Sequence variants of an antibody Fv against a Terriglobia TFIIB-type domain

The target was a TFIIB-type domain-containing protein from Terriglobia, or possibly one domain of it: MKTRKLEIACPQCGSKEVFYSCTPGCCFNHVCSDCGTTFEPATTATGRTAQGIIPPDPLPDATDPTAECARCTSTEVYMTPDGACVCAKCGSLLTLELTEIAPG

The starting binder was an antibody Fv: VH: QVQLVQSGAEVKKPGASVKVSCKASGYTAISSFSNWMRQAPGQGLEWMGWINTSGGDTKYADKFQGRVTFTLDTSISTAYMELSRLRSDDTAVYYCARKNIRVDALAYWGQGTLVTVSS VL: DVVMTQSPLSLPVTLGQPASISCRSSQSVVDFRGKDWLHWYLQKPGQSPQLLIYKASNRASGVPDRFSGSGSGTDFTLKISRVEAEDVGVYYCMQDQETPSTFGQGTKLEIK

Binder residues are marked HC for the heavy chain and LC for the light chain, and numbering runs sequentially along each chain, without an antibody numbering scheme. Every structure here, and every gain, loss or tie, was computed rather than measured.

The site lay mostly on target loops, around Glu68 to Glu76 and Ala88 to Cys90, with strand residues such as Tyr20, Cys27 and Glu40 alongside. The heavy chain faced target Glu68 and Thr73 to Thr75, while the light chain faced target Glu76, Lys89 and a nonpolar patch formed by Ile53, Pro55 and Ala88. Each mutant was made from the best design so far and compared with it.

Mutant 1. Introduced into CDR-L3, LC S101W gave a predicted affinity that was essentially conserved. The serine had no stable partner, whereas the much larger tryptophan reached target Thr73. Elsewhere, LC Phe32 lost its packing against target Cys90 and Gly91, so the gain may have been offset. The starting design remained the best so far.

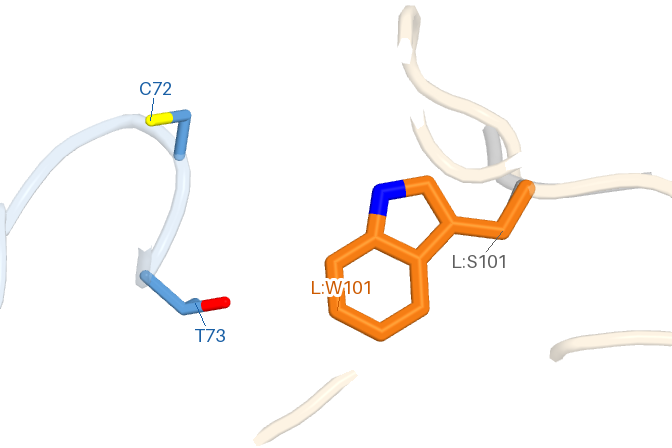
LC S101W beside target Cys72 and Thr73, with the old side chain in gray, the new one in orange and target residues in blue. In every panel, a dashed line is a polar contact in that particular model; some don't hold up in repeat predictions, and the text doesn't count them.

Mutant 2. The short version for HC S31R, in CDR-H1: likely far worse binding. The serine had formed a hydrogen bond with target Glu68, and with arginine there the complex could not be modelled reliably. A positive charge near a glutamate looks attractive on paper, but this spot may suit a short hydroxyl better than a long side chain. The mutation was dropped.

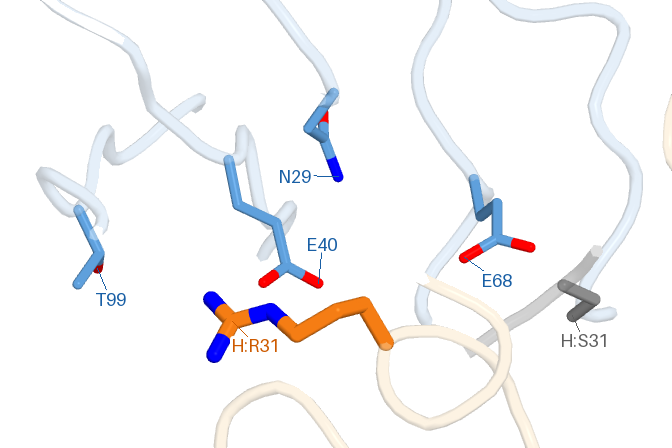
HC S31R laid onto the earlier design's pose, with target Asn29, Glu40, Glu68 and Thr99.

Mutant 3. When HC K99Y was applied in CDR-H3, binding was predicted to weaken sharply. The lysine had donated a hydrogen bond to target Thr73. The mutant had no trustworthy bound arrangement to inspect, but a rigid aromatic ring plausibly could not follow the path of the slender, flexible lysine. HC Lys99 stayed.

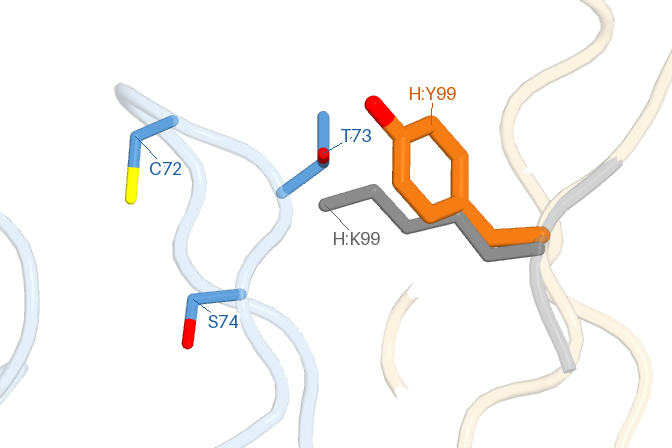
HC K99Y with target Cys72, Thr73 and Ser74.

Mutant 4. Placed in CDR-H2, HC G55R improved the predicted affinity. Glycine had made no lasting contact. Arginine reached the target's strands, lying against Ala42, hydrogen bonding to Thr44 and forming a salt bridge with Glu97. That surface probably suited both parts of the side chain, its nonpolar stem and its charged tip. HC Tyr27 also picked up packing with target Cys22, and this became the best design so far.

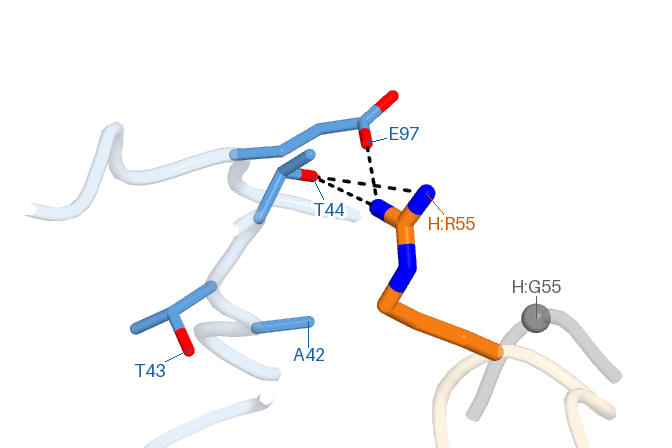
HC G55R with target Ala42, Thr43, Thr44 and Glu97.

Mutant 5. For HC D104T, in CDR-H3, the forecast was much worse binding. The aspartate had nestled against target Ser74 and Thr75, hydrogen bonding to the former and to the backbone of the latter. With threonine, no dependable pose emerged. The mutation removed a negative charge close to target Glu76, but the carboxylate's hydrogen bonds were apparently worth more than relief from that repulsion. The aspartate was retained.

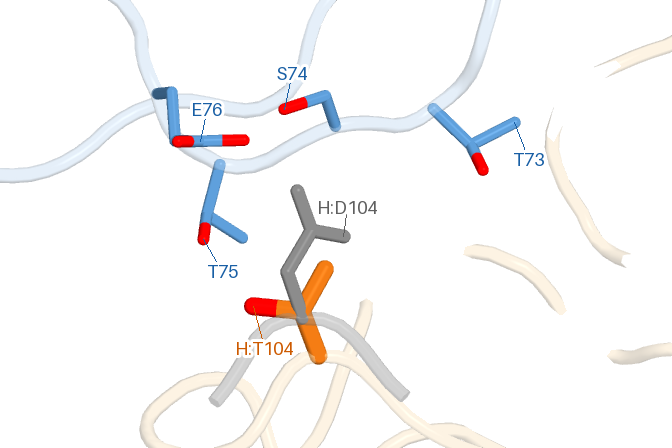
HC D104T with target Thr73, Ser74, Thr75 and Glu76.

Mutant 6. With HC Y27F in CDR-H1, binding was expected to persist about unchanged. The tyrosine had rested on target Cys22 and the phenylalanine rested on target Cys27, while LC Phe32 gained contact with target Ala88. The hydroxyl therefore seemed to contribute little. The mutation was not carried forward.

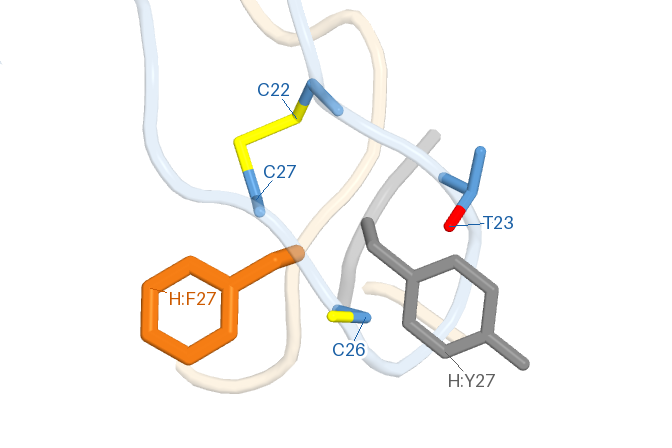
HC Y27F with target Cys22, Thr23, Cys26 and Cys27.

Mutant 7. Introduced into CDR-L1, LC R33V raised the computed affinity. Arginine had formed a salt bridge with target Glu76 and had both touched target Ala88 and hydrogen bonded to its backbone. Valine gave up the polar bonds and settled against target Ile53, Pro55 and Ala88, which suggested that a compact hydrophobic group suited this patch better.

The neighbors adjusted too. HC Asp104 gained a hydrogen bond to target Thr75, LC Asp31 met target Lys89 while coming near the like-charged Glu76, and LC Phe32 left target Ile53. This became the best design so far, with LC Val33 joining HC Arg55.

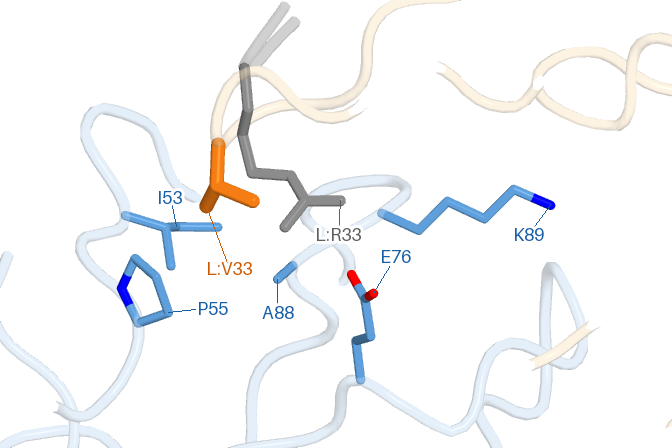
LC R33V with target Ile53, Pro55, Glu76, Ala88 and Lys89.

Mutant 8. The short version for LC F32L, next door in CDR-L1: likely better binding. Phenylalanine had lain against target Cys90 and Gly91, with a hydrogen bond from its backbone to that of target Ala88. Leucine kept only the Cys90 contact, and LC Asp96 lost its salt bridge with target Lys89. These losses did not explain the improvement. The leucine was carried forward into the new best design so far.

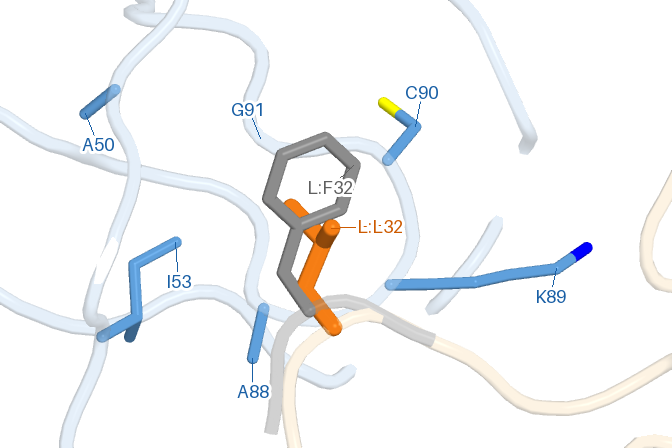
LC F32L with target Ala50, Ile53, Ala88, Lys89, Cys90 and Gly91.

Mutant 9. When HC F33Y was applied in CDR-H1, modelled binding stayed roughly level. Either ring sat against target Glu68 and Thr73, and the added hydroxyl found no hydrogen bond on the target. LC Trp37, a framework residue, lost contact with target Ser74. The shared ring probably did the work at this position, and phenylalanine was kept.

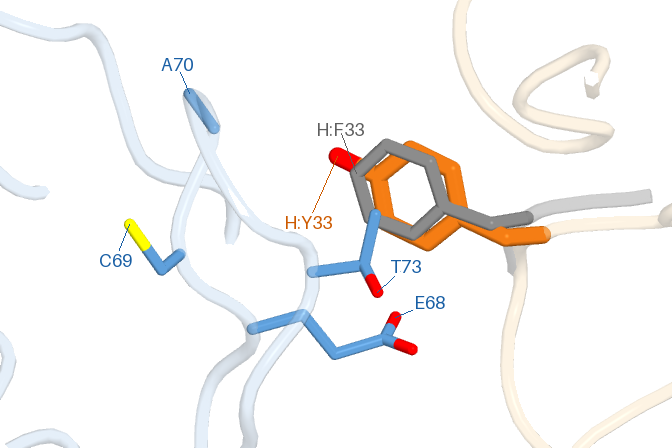
HC F33Y with target Glu68, Cys69, Ala70 and Thr73.

Mutant 10. HC Y27M, in CDR-H1, left the predicted affinity about where it was. In the best design so far, the tyrosine lay along target Gly25, Cys26 and Cys27. Methionine only grazed the stretch from Thr23 to Cys27, while HC Arg55 regained a salt bridge with target Glu97 that came and went between models. Together with the phenylalanine result, this suggested a tolerant position. The tyrosine stayed.

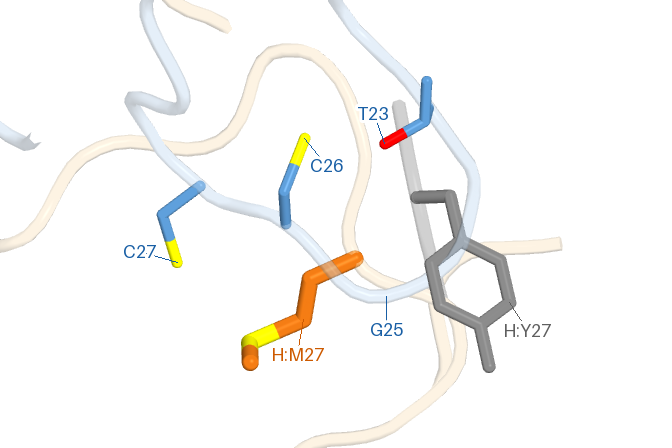
HC Y27M with target Thr23, Gly25, Cys26 and Cys27.

Mutant 11. In brief, LC D96N in CDR-L3 likely made no real difference to binding. Both residues hydrogen bonded to target Lys89 through their own backbone, which may be why the side chain's charge was dispensable. HC Arg55 traded a hydrogen bond to the backbone of target Thr43 for the Glu97 salt bridge. HC Lys99 gained packing on target Thr73 and a bond to its backbone, and no longer sat near target Lys89. The mutation was not kept.

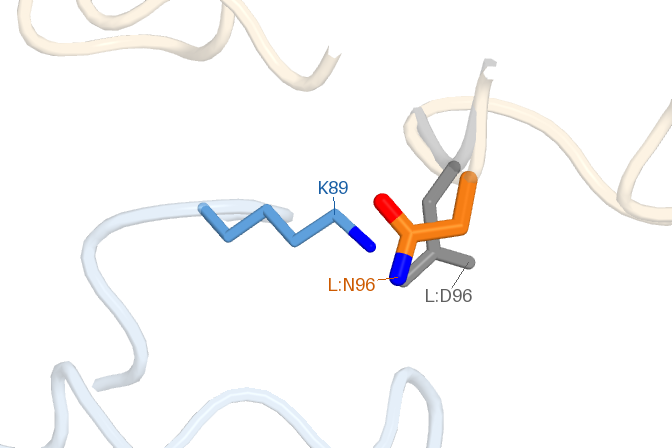
LC D96N with target Lys89.

Mutant 12. With LC L32D in CDR-L1, the hold on the target was expected to weaken greatly. Leucine had rested on target Cys90, but aspartate merely brushed target Ala50, Gln51 and Gly52. LC Trp37 lost contact with target Ser74, although LC Asp96 recovered its salt bridge with target Lys89. Leucine and aspartate are similar in shape, so the likely problem was placing a charge against a largely nonpolar surface. Leucine remained.

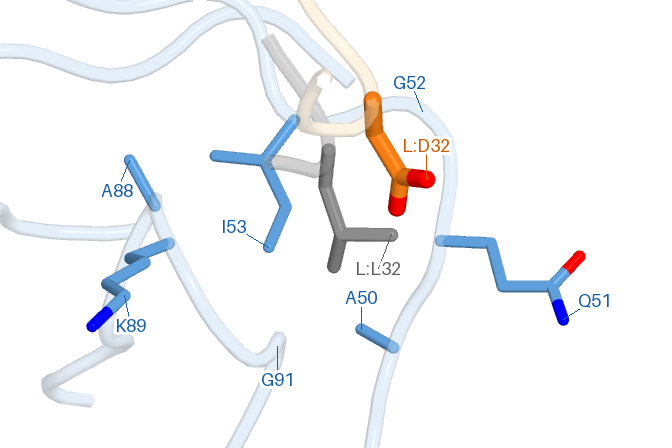
LC L32D with target residues including Ala50, Gln51, Gly52 and Ile53.

Mutant 13. Introduced together, HC S31K and LC L32G severely compromised the predicted affinity. The pair removed the CDR-H1 hydroxyl that bonded to target Glu68 and the CDR-L1 side chain that met target Cys90, and the binder could no longer be placed with confidence. Either mutation could have been responsible, since both positions had already proved sensitive. Neither was kept.

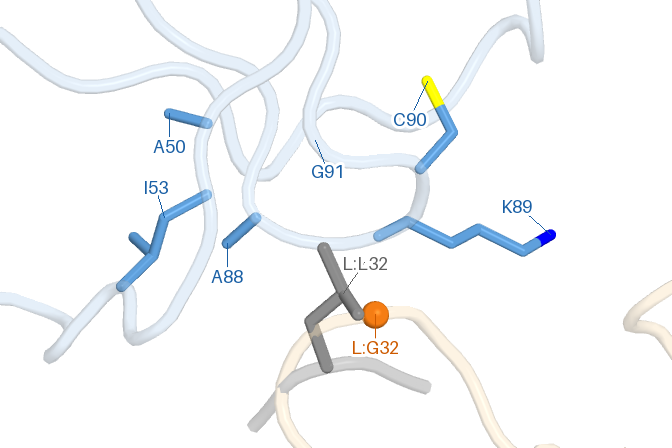
LC L32G with target Ala50, Ile53, Ala88, Lys89, Cys90 and Gly91.

Mutant 14. The short version for HC S31R with LC K55E: likely much worse binding. HC Arg31 leaned on target Glu68 and Thr75 without reproducing the serine's hydrogen bond. In CDR-L2, the charge reversal erased the salt bridge to target Glu76 and left LC Glu55 without a regular partner. HC Ile101 also lost its packing and backbone hydrogen bond with target Thr75.

The HC Arg55 salt bridge to target Glu97 and a backbone bond between LC Leu32 and target Ala88 appeared, but did not compensate. Because HC S31R had already fared badly alone, the cost of LC K55E could not be separated out. Both were dropped.

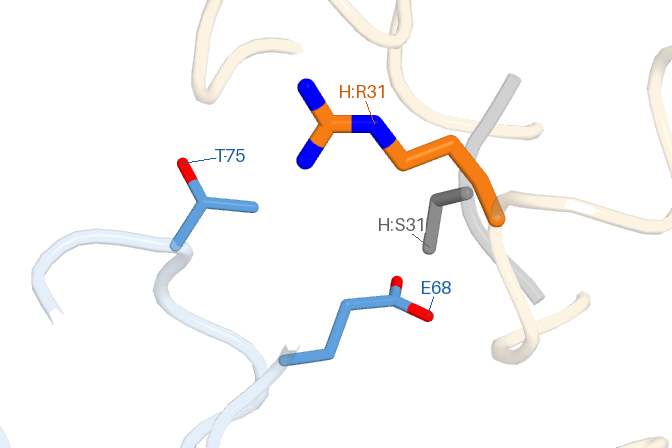
HC S31R with target Glu68 and Thr75.

Mutant 15. When HC W50R and HC R55T were applied in CDR-H2, binding was predicted to hold about steady. HC Arg50 preserved the tryptophan's contact with target Thr73 and added a hydrogen bond to the backbone of target Arg71. HC Thr55 scarcely reached target Ala42 and lost the arginine's bonds to Thr44 and the Thr43 backbone. HC Lys99 was also no longer close to target Lys89. Gains and losses may have cancelled, though neither mutation was tested alone, and the best design so far was unchanged.

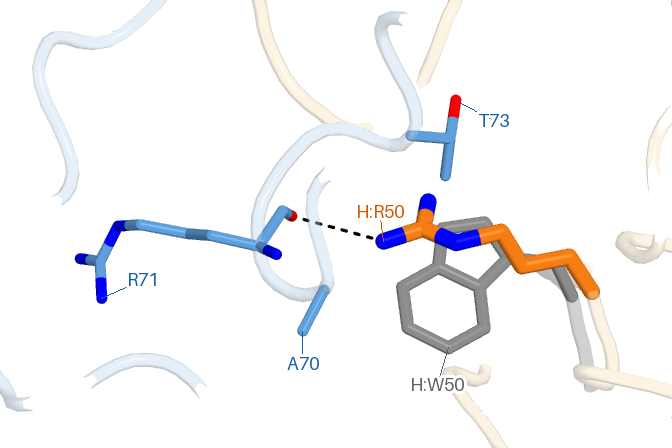
HC W50R with target Ala70, Arg71 and Thr73.

Mutant 16. Introduced into CDR-L3, LC T99Y and LC S101W gave an improved predicted affinity. Neither of the original small residues had engaged the target consistently. The tyrosine now hydrogen bonded to the backbone of target Arg71, and the tryptophan lay against target Thr73. Meanwhile, HC Arg55 lost its bond to the target Thr43 backbone, and LC Trp37 lost contact with target Ser74.

LC S101W alone had been neutral, hinting that the tyrosine or the combination mattered, but that comparison was made in a different background. Both mutations were kept.

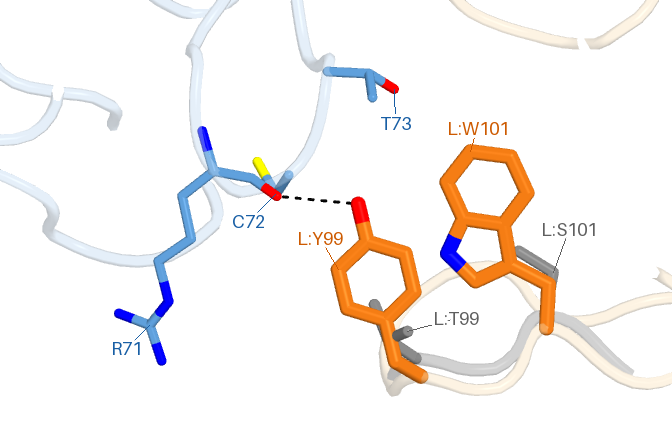
LC T99Y and LC S101W with target Arg71, Cys72 and Thr73.

The best design overall was mutant 16, carrying HC G55R and LC F32L, R33V, T99Y and S101W. It was predicted to bind far better than the start, with a confidently modelled interface. Its sequence was: VH: QVQLVQSGAEVKKPGASVKVSCKASGYTAISSFSNWMRQAPGQGLEWMGWINTSRGDTKYADKFQGRVTFTLDTSISTAYMELSRLRSDDTAVYYCARKNIRVDALAYWGQGTLVTVSS VL: DVVMTQSPLSLPVTLGQPASISCRSSQSVVDLVGKDWLHWYLQKPGQSPQLLIYKASNRASGVPDRFSGSGSGTDFTLKISRVEAEDVGVYYCMQDQEYPWTFGQGTKLEIK

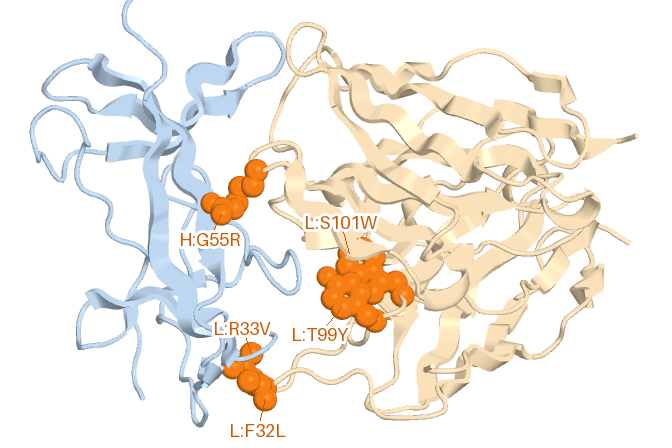
The whole final complex, with the target in pale blue, the binder in pale orange and side chains that differ from the start as orange spheres.

The predictions favored a binder with a closely fitted polar core on the target loop from Glu68 to Glu76. That meant small hydroxyls at HC Ser31 and Ser32 for target Glu68, a flexible donor at HC Lys99 for Thr73, and a carboxylate at HC Asp104 for Ser74 and Thr75. An aromatic ring at HC position 33 and the aliphatic HC Ile101 supplied packing. LC Lys35 and Lys55 paired with target Glu76 in the final model, though their individual worth was not isolated.

Around that core, the predictions favored arginine at HC position 55 to reach the target's strands, and leucine and valine at LC positions 32 and 33 for the nonpolar surface around target Ile53, Pro55, Ala88 and Cys90. They also favored LC Tyr99 and Trp101 together, facing target Arg71 and Thr73. HC position 27 and LC position 96 tolerated the substitutions tried. The changes to avoid were a long positive side chain at HC position 31, tyrosine at HC position 99, threonine at HC position 104 and a negative charge at LC position 32.